# A nanobody against TsaC: notes along the interface

Target, 4-formylbenzenesulfonate dehydrogenase TsaC1/TsaC2: MFDLNGKVALVTGGASGIGLAISKTFARQGAQVHILELNAELAQQVAEEISKEGGKAQAHSVDISKQADVVKVIDAIAAEQQINILVNNAGIAHIGKADTTSESDFDRIYNVNIKGVYNCLFATIPHLKANGGGVILNMASIAATVGIPDRFAYSTAKGAVYSMTLSVARDYLGENIRCNSISPARVHTPFVDGFISKTYPGKEAEMFEKLSKTQPIGRMAKPEEIGALALYLCSDEAGFITGCDYLIDGGFEKLNN
Starting binder, a 120-residue nanobody (VHH): EVQLVESGGGLVQPGGSLRLSCAASGFTISSAFMAWFRQAPGKEREFVAESDTDGDTSYGASVVGRFTMSRDDSKNTVYLQMNSLRAEDTAVYYCAAIFLDFGGFGFDYWGQGTLVTVSS

Predicted complex (target, then binder):
């Protein structure tokens, strides 16, 4: 069940955080994972870790904001293997309001979080069509649908990703392509641990508990929980699911009353 | 653009008091963990105080009982009231705004610092 043997998956931002959990989960279920990552060294390290565990992974250094480079990498992969799954996970965050976000910061968020997703869709969908179908998963956020203070550029971008999911799902129904999104709240990654240690030496447990309580369930998500949902949505068992956003937020959006 | 501007530093005698201010712009202070740090000459930066997103405060062991952190949301400003000052409190005091975002990203922003000198 949830078997990805014989599947080829592209995971953007697949070397860290949620993307790492997705890459490892897919590889454990038999997928060939192509990690598209800006940091070449980190991506190669993760590919080696997956291989040591008996999985299949290959690292690709690419800036997803650059369409020509994305097309080149994805076309090279498609020349060797039939691509089945695209996971759009890469993104960057930003703090600001509409009138305090500089044009250059807005453009940077746009180029990675919006244009980067578009570039990967543009490059991959022709191959999915030629292969008779496939699956696309986009990482949205509760920021797409819940007003979060001081997240203007980030929330705008995640709203765009939410809309792209619907547009792609609708337009490619006849092509046997499913497209869905996942909307997490806070996720406990090693970056969170490192940041807490930097900021609160000697008080790490107290800060961790405060962050955990921001979700009504009383904890942050583990990256592996997001990976498990991603696995399901990209598996044959989810064949009736398309055009959906899957909230995985410990009750943040609907139960913070 | 996130900016933090410290003020209120200066020269004070041992046993005296001083109030530091940190005016924030580009974000709402209740969205961040607001903190004070200090760095004495030749020493590493030391945690002084923090106020979390709920307004709860905590303090470093060297200042607990003497320093009080507070905030004024209407002015988007945090304060550090420093009482019973000692020579070892001499340092540049930095305000920081610390964000932990969804998806595991973290950001910190720092002011330029304000000098506090405690001497006879």
């Amino acid at each position: 069940m949830f078997d990805l043997n014989g599947k080829v998956a592209l995971v953007t931002g697949g070397a860290s955080g949620i993307g790492l959990a997705i890459s490892k989960t897919f590889a454990r279920q038999g997928a060939q994972v192509h990690i598209l990552e800006l940091n070449a060294e980190l991506a190669q390290q993760v590919a080696e870790e997956i291989s040591k565990e008996g999985g299949k992974a290959q690292a690709h250094s690419v800036d997803i904001s650059k369409q020509a480079d994305v097309v080149k990498v994805i076309d090279a992969i498609a020349a060797e293997q039939q691509i089945n799954i695209l996971v759009n996970n890469a993104g960057i965050a930003h703090i600001g309001k509409a009138d305090t976000t500089s044009e250059s910061d807005f453009d940077r968020i746009y180029n990675v979080n919006i244009k980067g997703v578009y570039n990967c869709l543009f490059a991959t969908i022709p191959h999915l069509k030629a292969n008779g179908g496939g699956v696309i998963l986009n990482m949205a956020s509760i920021a797409a649908t819940v007003g979060i203070p001081d997240r203007f550029a980030y929330s705008t971008a995640k709203g765009a990703v939410y809309s792209m999911t619907l547009s792609v799902a609708r337009d490619y129904l006849g092509e046997n392509i499913r497209c869905n999104s996942i909307s997490p709240a806070r996720v406990h990654t090693p970056f969170v641990d490192g940041f807490i240690s930097k900021t609160y030496p000697g008080k790490e447990a107290e800060m961790f508990e405060k962050l955990s309580k921001t979700q009504p369930i009383g904890r942050m998500a583990k990256p592996e929980e997001i990976g498990a949902l991603a696995l399901y949505l990209c598996s044959d068992e989810a064949g009736f699911i398309t055009g959906c956003d899957y909230l995985i937020d410990g009750g943040f959006e609907k139960l913070n009353n | 653009e996130v900016q933090l501007v410290e003020s209120g530093g200066g020269l004070v005698q041992p046993g005296g008091s001083l109030r530091l201010s940190c005016a924030a712009s580009g974000f709402t202070i209740s969205s961040a963990f607001m903190a004070w740090f200090r760095q004495a000459p030749g020493k590493e930066r030391e945690f002084v105080a923090e106020s979390d997103t709920d307004g709860d405060t905590s303090y470093g062991a060297s200042v607990v009982g003497r320093f009080t952190m507070s905030r004024d949301d209407s002015k988007n400003t945090v304060y550090l009231q420093m009482n019973s000052l000692r020579a070892e409190d001499t340092a540049v005091y930095y305000c920081a705004a610390i964000f932990l975002d969804f998806g595991g990203f973290g950001f910190d922003y720092w002011g330029q610092g304000t000098l506090v000198t405690v001497s006879s």

## The site

The target belongs to the short-chain dehydrogenase family of enzymes. Every structure and every verdict on binding here comes from computation; nothing has been measured. Numbering runs sequentially along each chain, so binder numbers are not those of an antibody scheme.

In the starting model, three parts of the target meet the binder. A loop containing Ala93, Ile95, Lys97 and Thr100 lies against the binder's N-terminus, CDR1 and part of CDR3. A greasy surface including Phe195 and Leu211 receives Phe33 of CDR1 and Leu100 of CDR3. Nearby, the target's Lys210 carries positive charge and faces the acidic CDR2. Binder Phe102, in CDR3, sits among Ile142, Ile148, Ala185 and Arg186 of the target.

## CDR2 and the first half of CDR3

The first candidate carries two edits: tyrosine in place of Asp52 and phenylalanine in place of Leu100. Asp52, in CDR2, forms a salt bridge with target Lys210. Leu100, in CDR3, touches Phe195 and Leu211, while its backbone hydrogen-bonds to Arg186. Together the edits are predicted to improve binding, and the candidate becomes the reference. Phe100 keeps the backbone bond and now also reaches Val192, Ile196 and Met207. Tyr52 still touches Lys210, whose charge is now met by binder Asp54 and Asp56. The larger ring at 100 probably covers more of the greasy surface, but the pair cannot be separated.

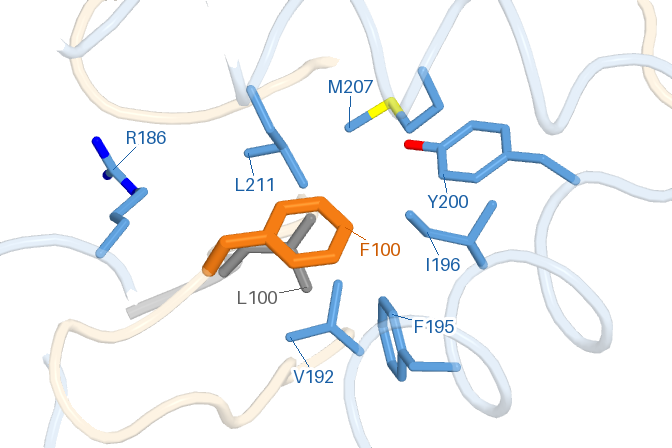
Leucine 100 (gray) is replaced by phenylalanine (orange), with target residues including Phe195, Met207 and Leu211 in blue. Only one of the repeated predictions is pictured each time, with dashes for its possible hydrogen bonds; only those that persist from model to model count as bonds in the text.

The next candidate places leucine at Ile98, a CDR3 residue lying against target Phe195, Thr199 and Tyr200. The edit is predicted to be neutral, and the reference stays as it is. Leu98 keeps Phe195 and Tyr200 but gives up Thr199. The two side chains are alike in size and greasiness, which likely explains the small effect.

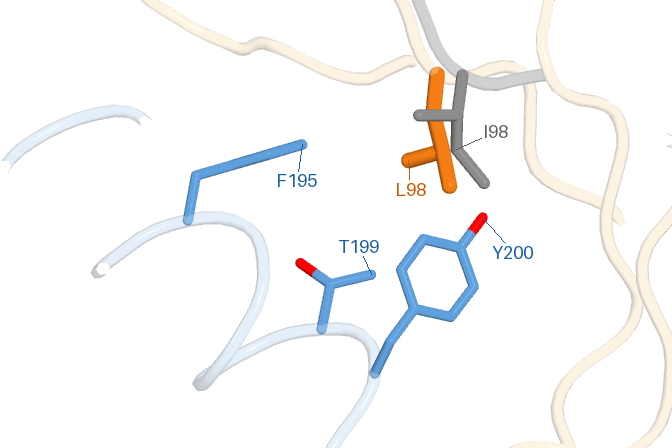
Isoleucine 98 is replaced by leucine beside target Phe195, Thr199 and Tyr200.

## The tip of CDR3

Two edits come together here: glutamate in place of Gly103 and alanine in place of Asp108. Gly103 makes only marginal contact with target Tyr154 and Thr189; Asp108 rests against Phe195. The candidate is predicted to stabilize the complex and becomes the new reference. Glu103 hydrogen-bonds to Tyr154 and forms a salt bridge with Lys158, while Ala108 still touches Phe195. Opposite charges at 103 and Lys158 are a plausible source of the gain, though the share owed to Ala108 is unknown.

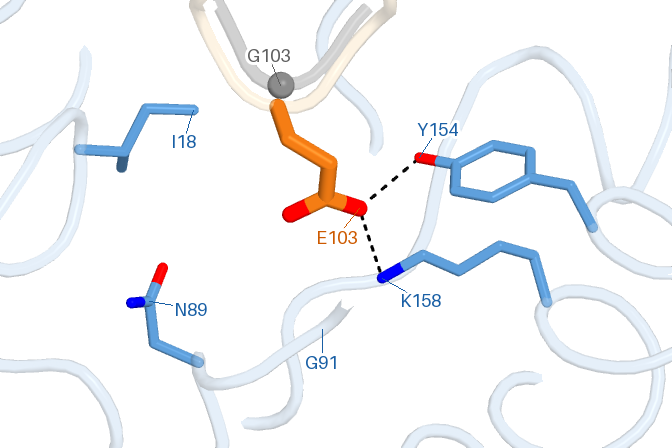
Glycine 103 is replaced by glutamate near target Tyr154 and Lys158.

At position 99, proline now stands in for phenylalanine. Phe99 lies against target Ile95. This edit is predicted to be strongly deleterious, so the reference is retained. The model no longer places the binder with confidence, so no new contacts can be read. Proline's rigid ring may not suit this stretch of the loop, and it also removes an aromatic side chain.

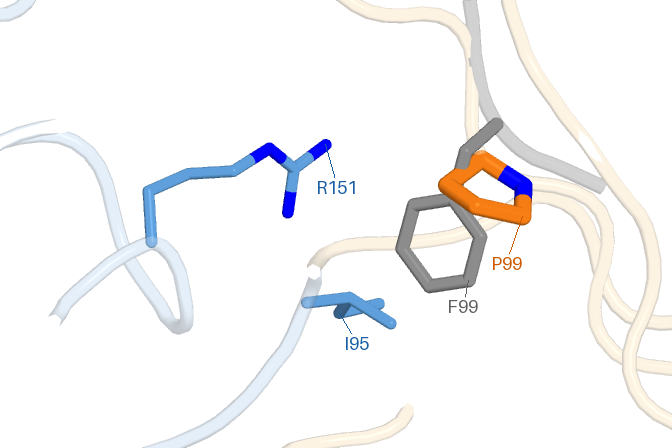
Phenylalanine 99 is replaced by proline, with target Ile95 and Arg151 shown.

A further candidate puts leucine in place of Phe105, whose ring touches target Phe191. Predicted affinity decreases, and the edit is not carried forward. Leu105 still meets Phe191, so the contact list does not account for the loss; the missing aromatic ring is one possible reason.

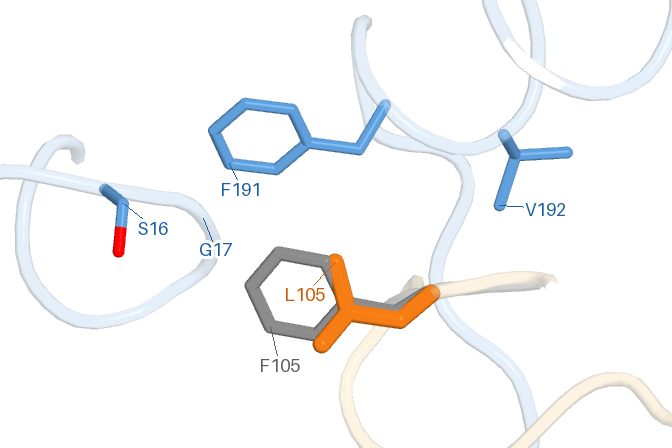
Phenylalanine 105 is replaced by leucine near target Phe191 and Val192.

The same leucine at 105 is then combined with arginine in place of Ser58. In CDR2, Ser58 hydrogen-bonds to target Lys203 and Glu206. The pair is predicted to impair binding severely, more than Leu105 alone, and the reference is unchanged. Arg58 gains a salt bridge with Glu206 but loses the bond to Lys203 and comes close to Lys210. Repulsion between those like charges may explain the added harm.

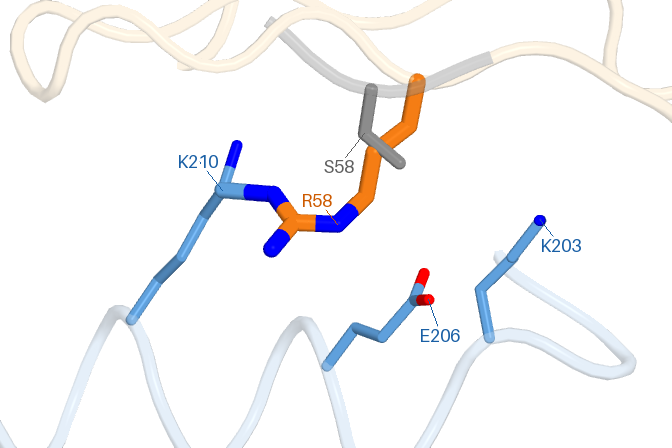
Serine 58 is replaced by arginine among target Lys203, Glu206 and Lys210.

Position 99 is edited again, with tyrosine in place of Phe99 and its contact with target Ile95. This candidate is expected to enhance affinity and becomes the reference. Tyr99 keeps Ile95 and adds contact with Arg151, while binder Phe105 now also reaches Ser16 and Gly17. Tyrosine remains aromatic but brings a polar group, which probably suits a neighborhood both greasy and charged.

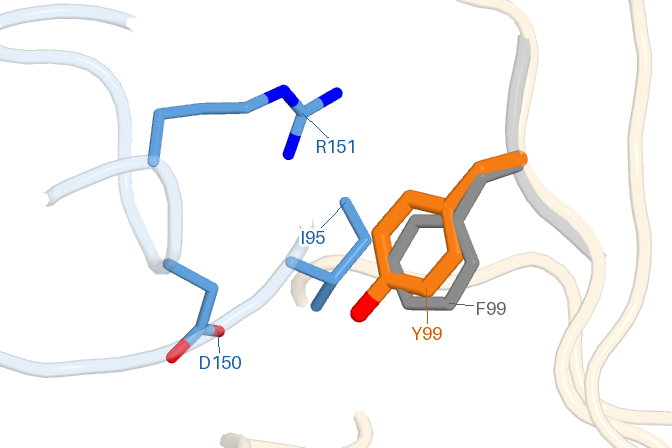
Phenylalanine 99 is replaced by tyrosine near target Ile95, Asp150 and Arg151.

Another candidate has glutamate in place of Phe102 and leucine in place of Phe107. Phe102 sits among target Ile142, Ala143, Ile148, Tyr154, Ala185 and Arg186; Phe107 lies on Ala93 and Ile95. Together the edits are predicted to destabilize the complex by a large margin, and neither is kept. Glu102 forms a salt bridge with Arg151 but keeps only Tyr154 from its former surroundings, and Leu107 makes only slight contact. A charged side chain is probably a poor substitute for a ring in the greasy surroundings of 102, although the two effects remain entangled.

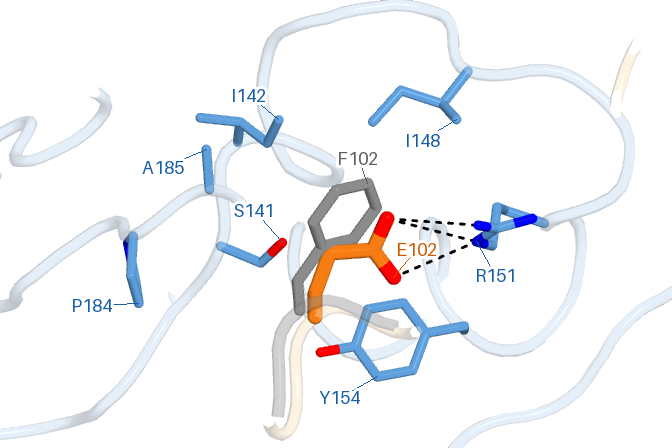
Phenylalanine 102 is replaced by glutamate near target Ile142, Ile148, Arg151 and Tyr154.

Proline in place of Gly104 next appears with aspartate in place of Phe107. The backbone of Gly104 hydrogen-bonds to target Thr189, and Phe107 again covers Ala93 and Ile95. The combination is predicted to be highly deleterious, leaving the reference as before. Pro104 touches Gly91, Ile92 and Ala93 but loses the Thr189 bond; Asp107 leaves Ala93 and Ile95 and only grazes Phe195. A charged aspartate likely cannot replace the greasy contact of Phe107, but the fall belongs to the pair.

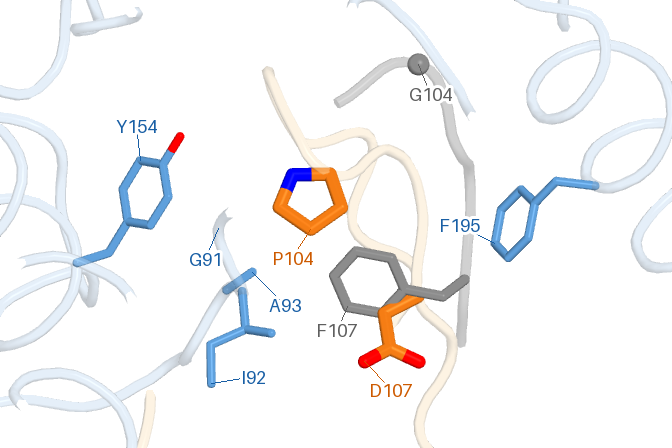
Proline replaces Gly104 and aspartate replaces Phe107, with the old binder laid onto the new pose near target Ile92, Ala93 and Phe195.

## CDR2 again, and the supports of CDR3

Threonine in place of Asp54 and glycine in place of Ser58 make up this candidate. Asp54 forms a salt bridge with target Lys210, and Ser58 hydrogen-bonds to Lys203 and Glu206. Predicted affinity drops sharply, and the reference stands. Thr54 has no lasting contact with the target, and Gly58 only brushes Glu206. Losing a negative charge beside Lys210 and the serine's polar contacts plausibly weakens this edge, with no way to divide the blame.

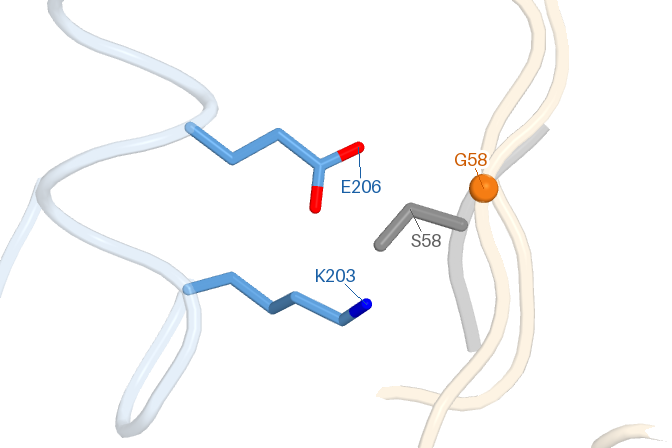
Serine 58 is replaced by glycine near target Lys203 and Glu206.

At Gly106, which makes only passing contact with target Val192 and Phe195, leucine is introduced. The edit is predicted to impair binding, and glycine remains. Leu106 gains a firmer contact with Phe195, yet Phe102 loses Tyr154 and Glu103 loses Gly91. The added bulk may push neighboring residues out of place.

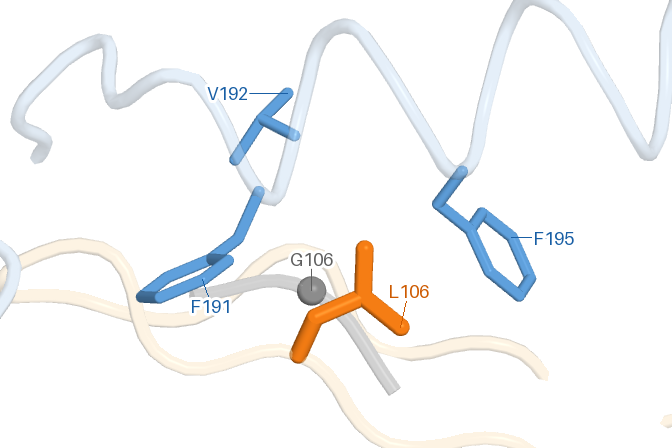
Glycine 106 is replaced by leucine near target Phe191, Val192 and Phe195.

Next come glycine in place of Phe33 and glutamine in place of Phe100. Phe33, in CDR1, touches target Met207 and Leu211; Phe100 covers those two as well as Val192, Phe195 and Ile196. The double edit is expected to reduce affinity greatly, so both phenylalanines stay. The binder is no longer placed reliably, and its contacts cannot be described. Removing two greasy rings from one greasy surface is a likely cause.

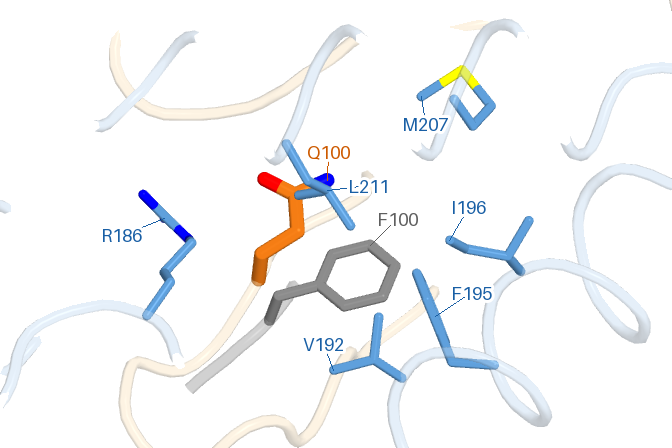
Phenylalanine 100 is replaced by glutamine among target Val192, Phe195, Ile196, Met207 and Leu211.

Lysine in place of Ser58 is paired with glutamate in place of Phe105. Ser58 holds its hydrogen bonds to target Lys203 and Glu206, and Phe105 touches Ser16, Gly17 and Phe191. The candidate is predicted to destabilize the complex severely, and the reference carries on. Lys58 now lies against Lys210, a pairing of like charges, while Glu105 scarcely meets Phe191. Unfavorable charge at 58 and the lost ring at 105 may both contribute.

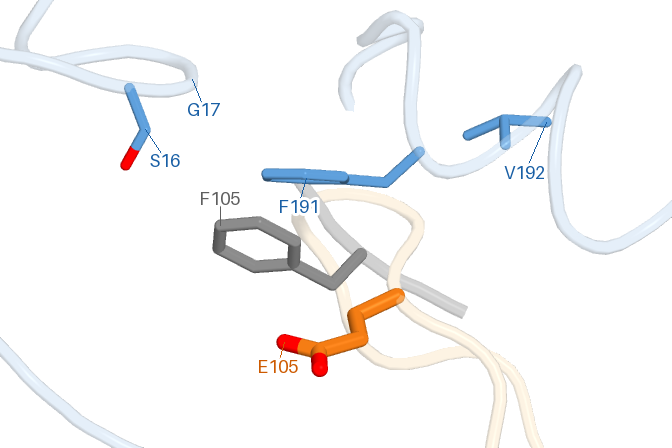
Phenylalanine 105 is replaced by glutamate near target Ser16, Gly17, Phe191 and Val192.

Isoleucine is now tried in place of Tyr99, which touches target Ile95 and Arg151. Alone, this edit is predicted to be strongly deleterious and is not adopted. Ile99 retains Ile95 but loses Arg151. The absent aromatic ring may matter, though the lost contacts look modest beside so large a drop.

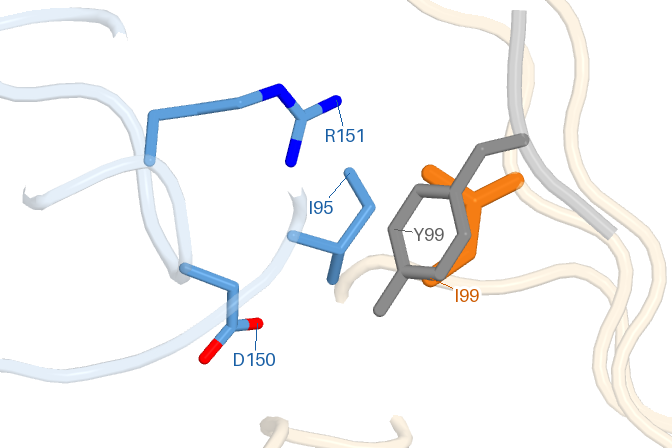
Tyrosine 99 is replaced by isoleucine near target Ile95, Asp150 and Arg151.

Finally, methionine in place of Ser58 joins valine in place of Phe100. Ser58 bonds to target Lys203 and Glu206; Phe100 spans Val192, Phe195, Ile196, Met207 and Leu211. Binding is predicted to weaken, and the reference holds. Met58 touches Tyr200, Lys203 and Glu206 without the hydrogen bonds, while Val100 loses Ile196 and Met207. Valine is probably too small to cover the same surface, though Met58 may share the cost.

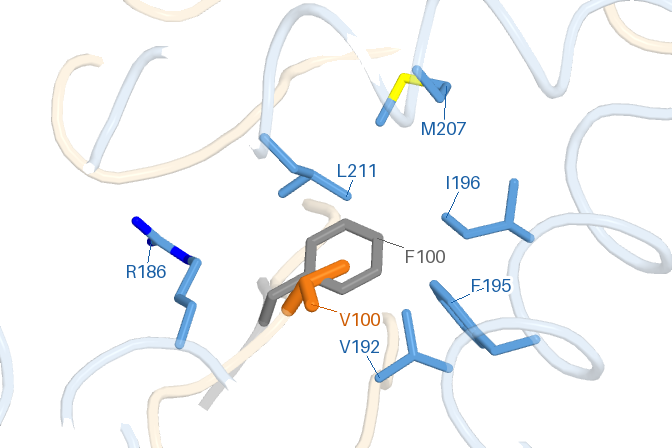
Phenylalanine 100 is replaced by valine among target Val192, Phe195, Ile196, Met207 and Leu211.

## What this target wants from a binder

The best design is therefore the reference with Tyr52, Tyr99, Phe100, Glu103 and Ala108, predicted to bind far better than the starting nanobody.

Final binder: EVQLVESGGGLVQPGGSLRLSCAASGFTISSAFMAWFRQAPGKEREFVAESYTDGDTSYGASVVGRFTMSRDDSKNTVYLQMNSLRAEDTAVYYCAAIYFDFEGFGFAYWGQGTLVTVSS

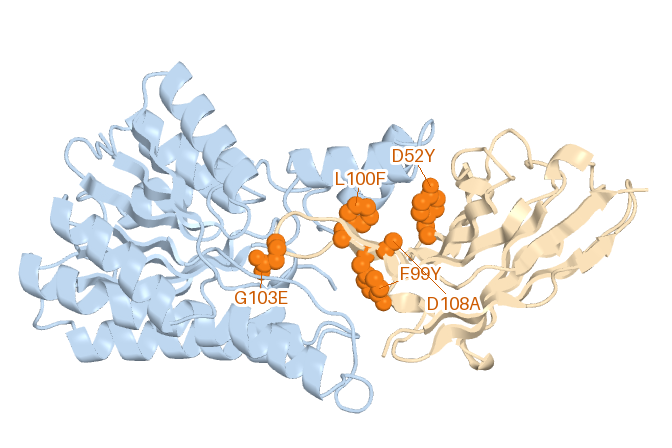
The whole final complex shows the target in pale blue and the binder in pale orange, with side chains that differ from the start as orange spheres.

The predictions favor a large aromatic side chain at binder position 100, over the target's Phe195, Met207 and Leu211. Leucine, valine and glutamine all appear in less favored candidates, though always alongside another edit. Phe33 seems to support the same surface, but was tested only in a pair.

Position 99 gives the clearest lesson, since each edit there stands alone: tyrosine is favored over phenylalanine, and proline and isoleucine fare far worse. At 105, phenylalanine is favored over leucine; glutamate also fares badly, but only in company. Phenylalanine looks preferable at 102 and 107 too, on evidence from paired edits alone.

Charge should follow the target. Glutamate at 103 suits Tyr154 and Lys158, and acidic residues at 54 and 56 suit Lys210, although 56 was never varied. Near Lys203, Glu206 and Lys210, the small polar Ser58 is the safer choice: arginine, lysine, glycine and methionine all belong to weaker candidates, each with a second edit. Gly106 is best left without a bulky side chain, and Gly104 should be changed only with caution. Position 98 tolerates either isoleucine or leucine.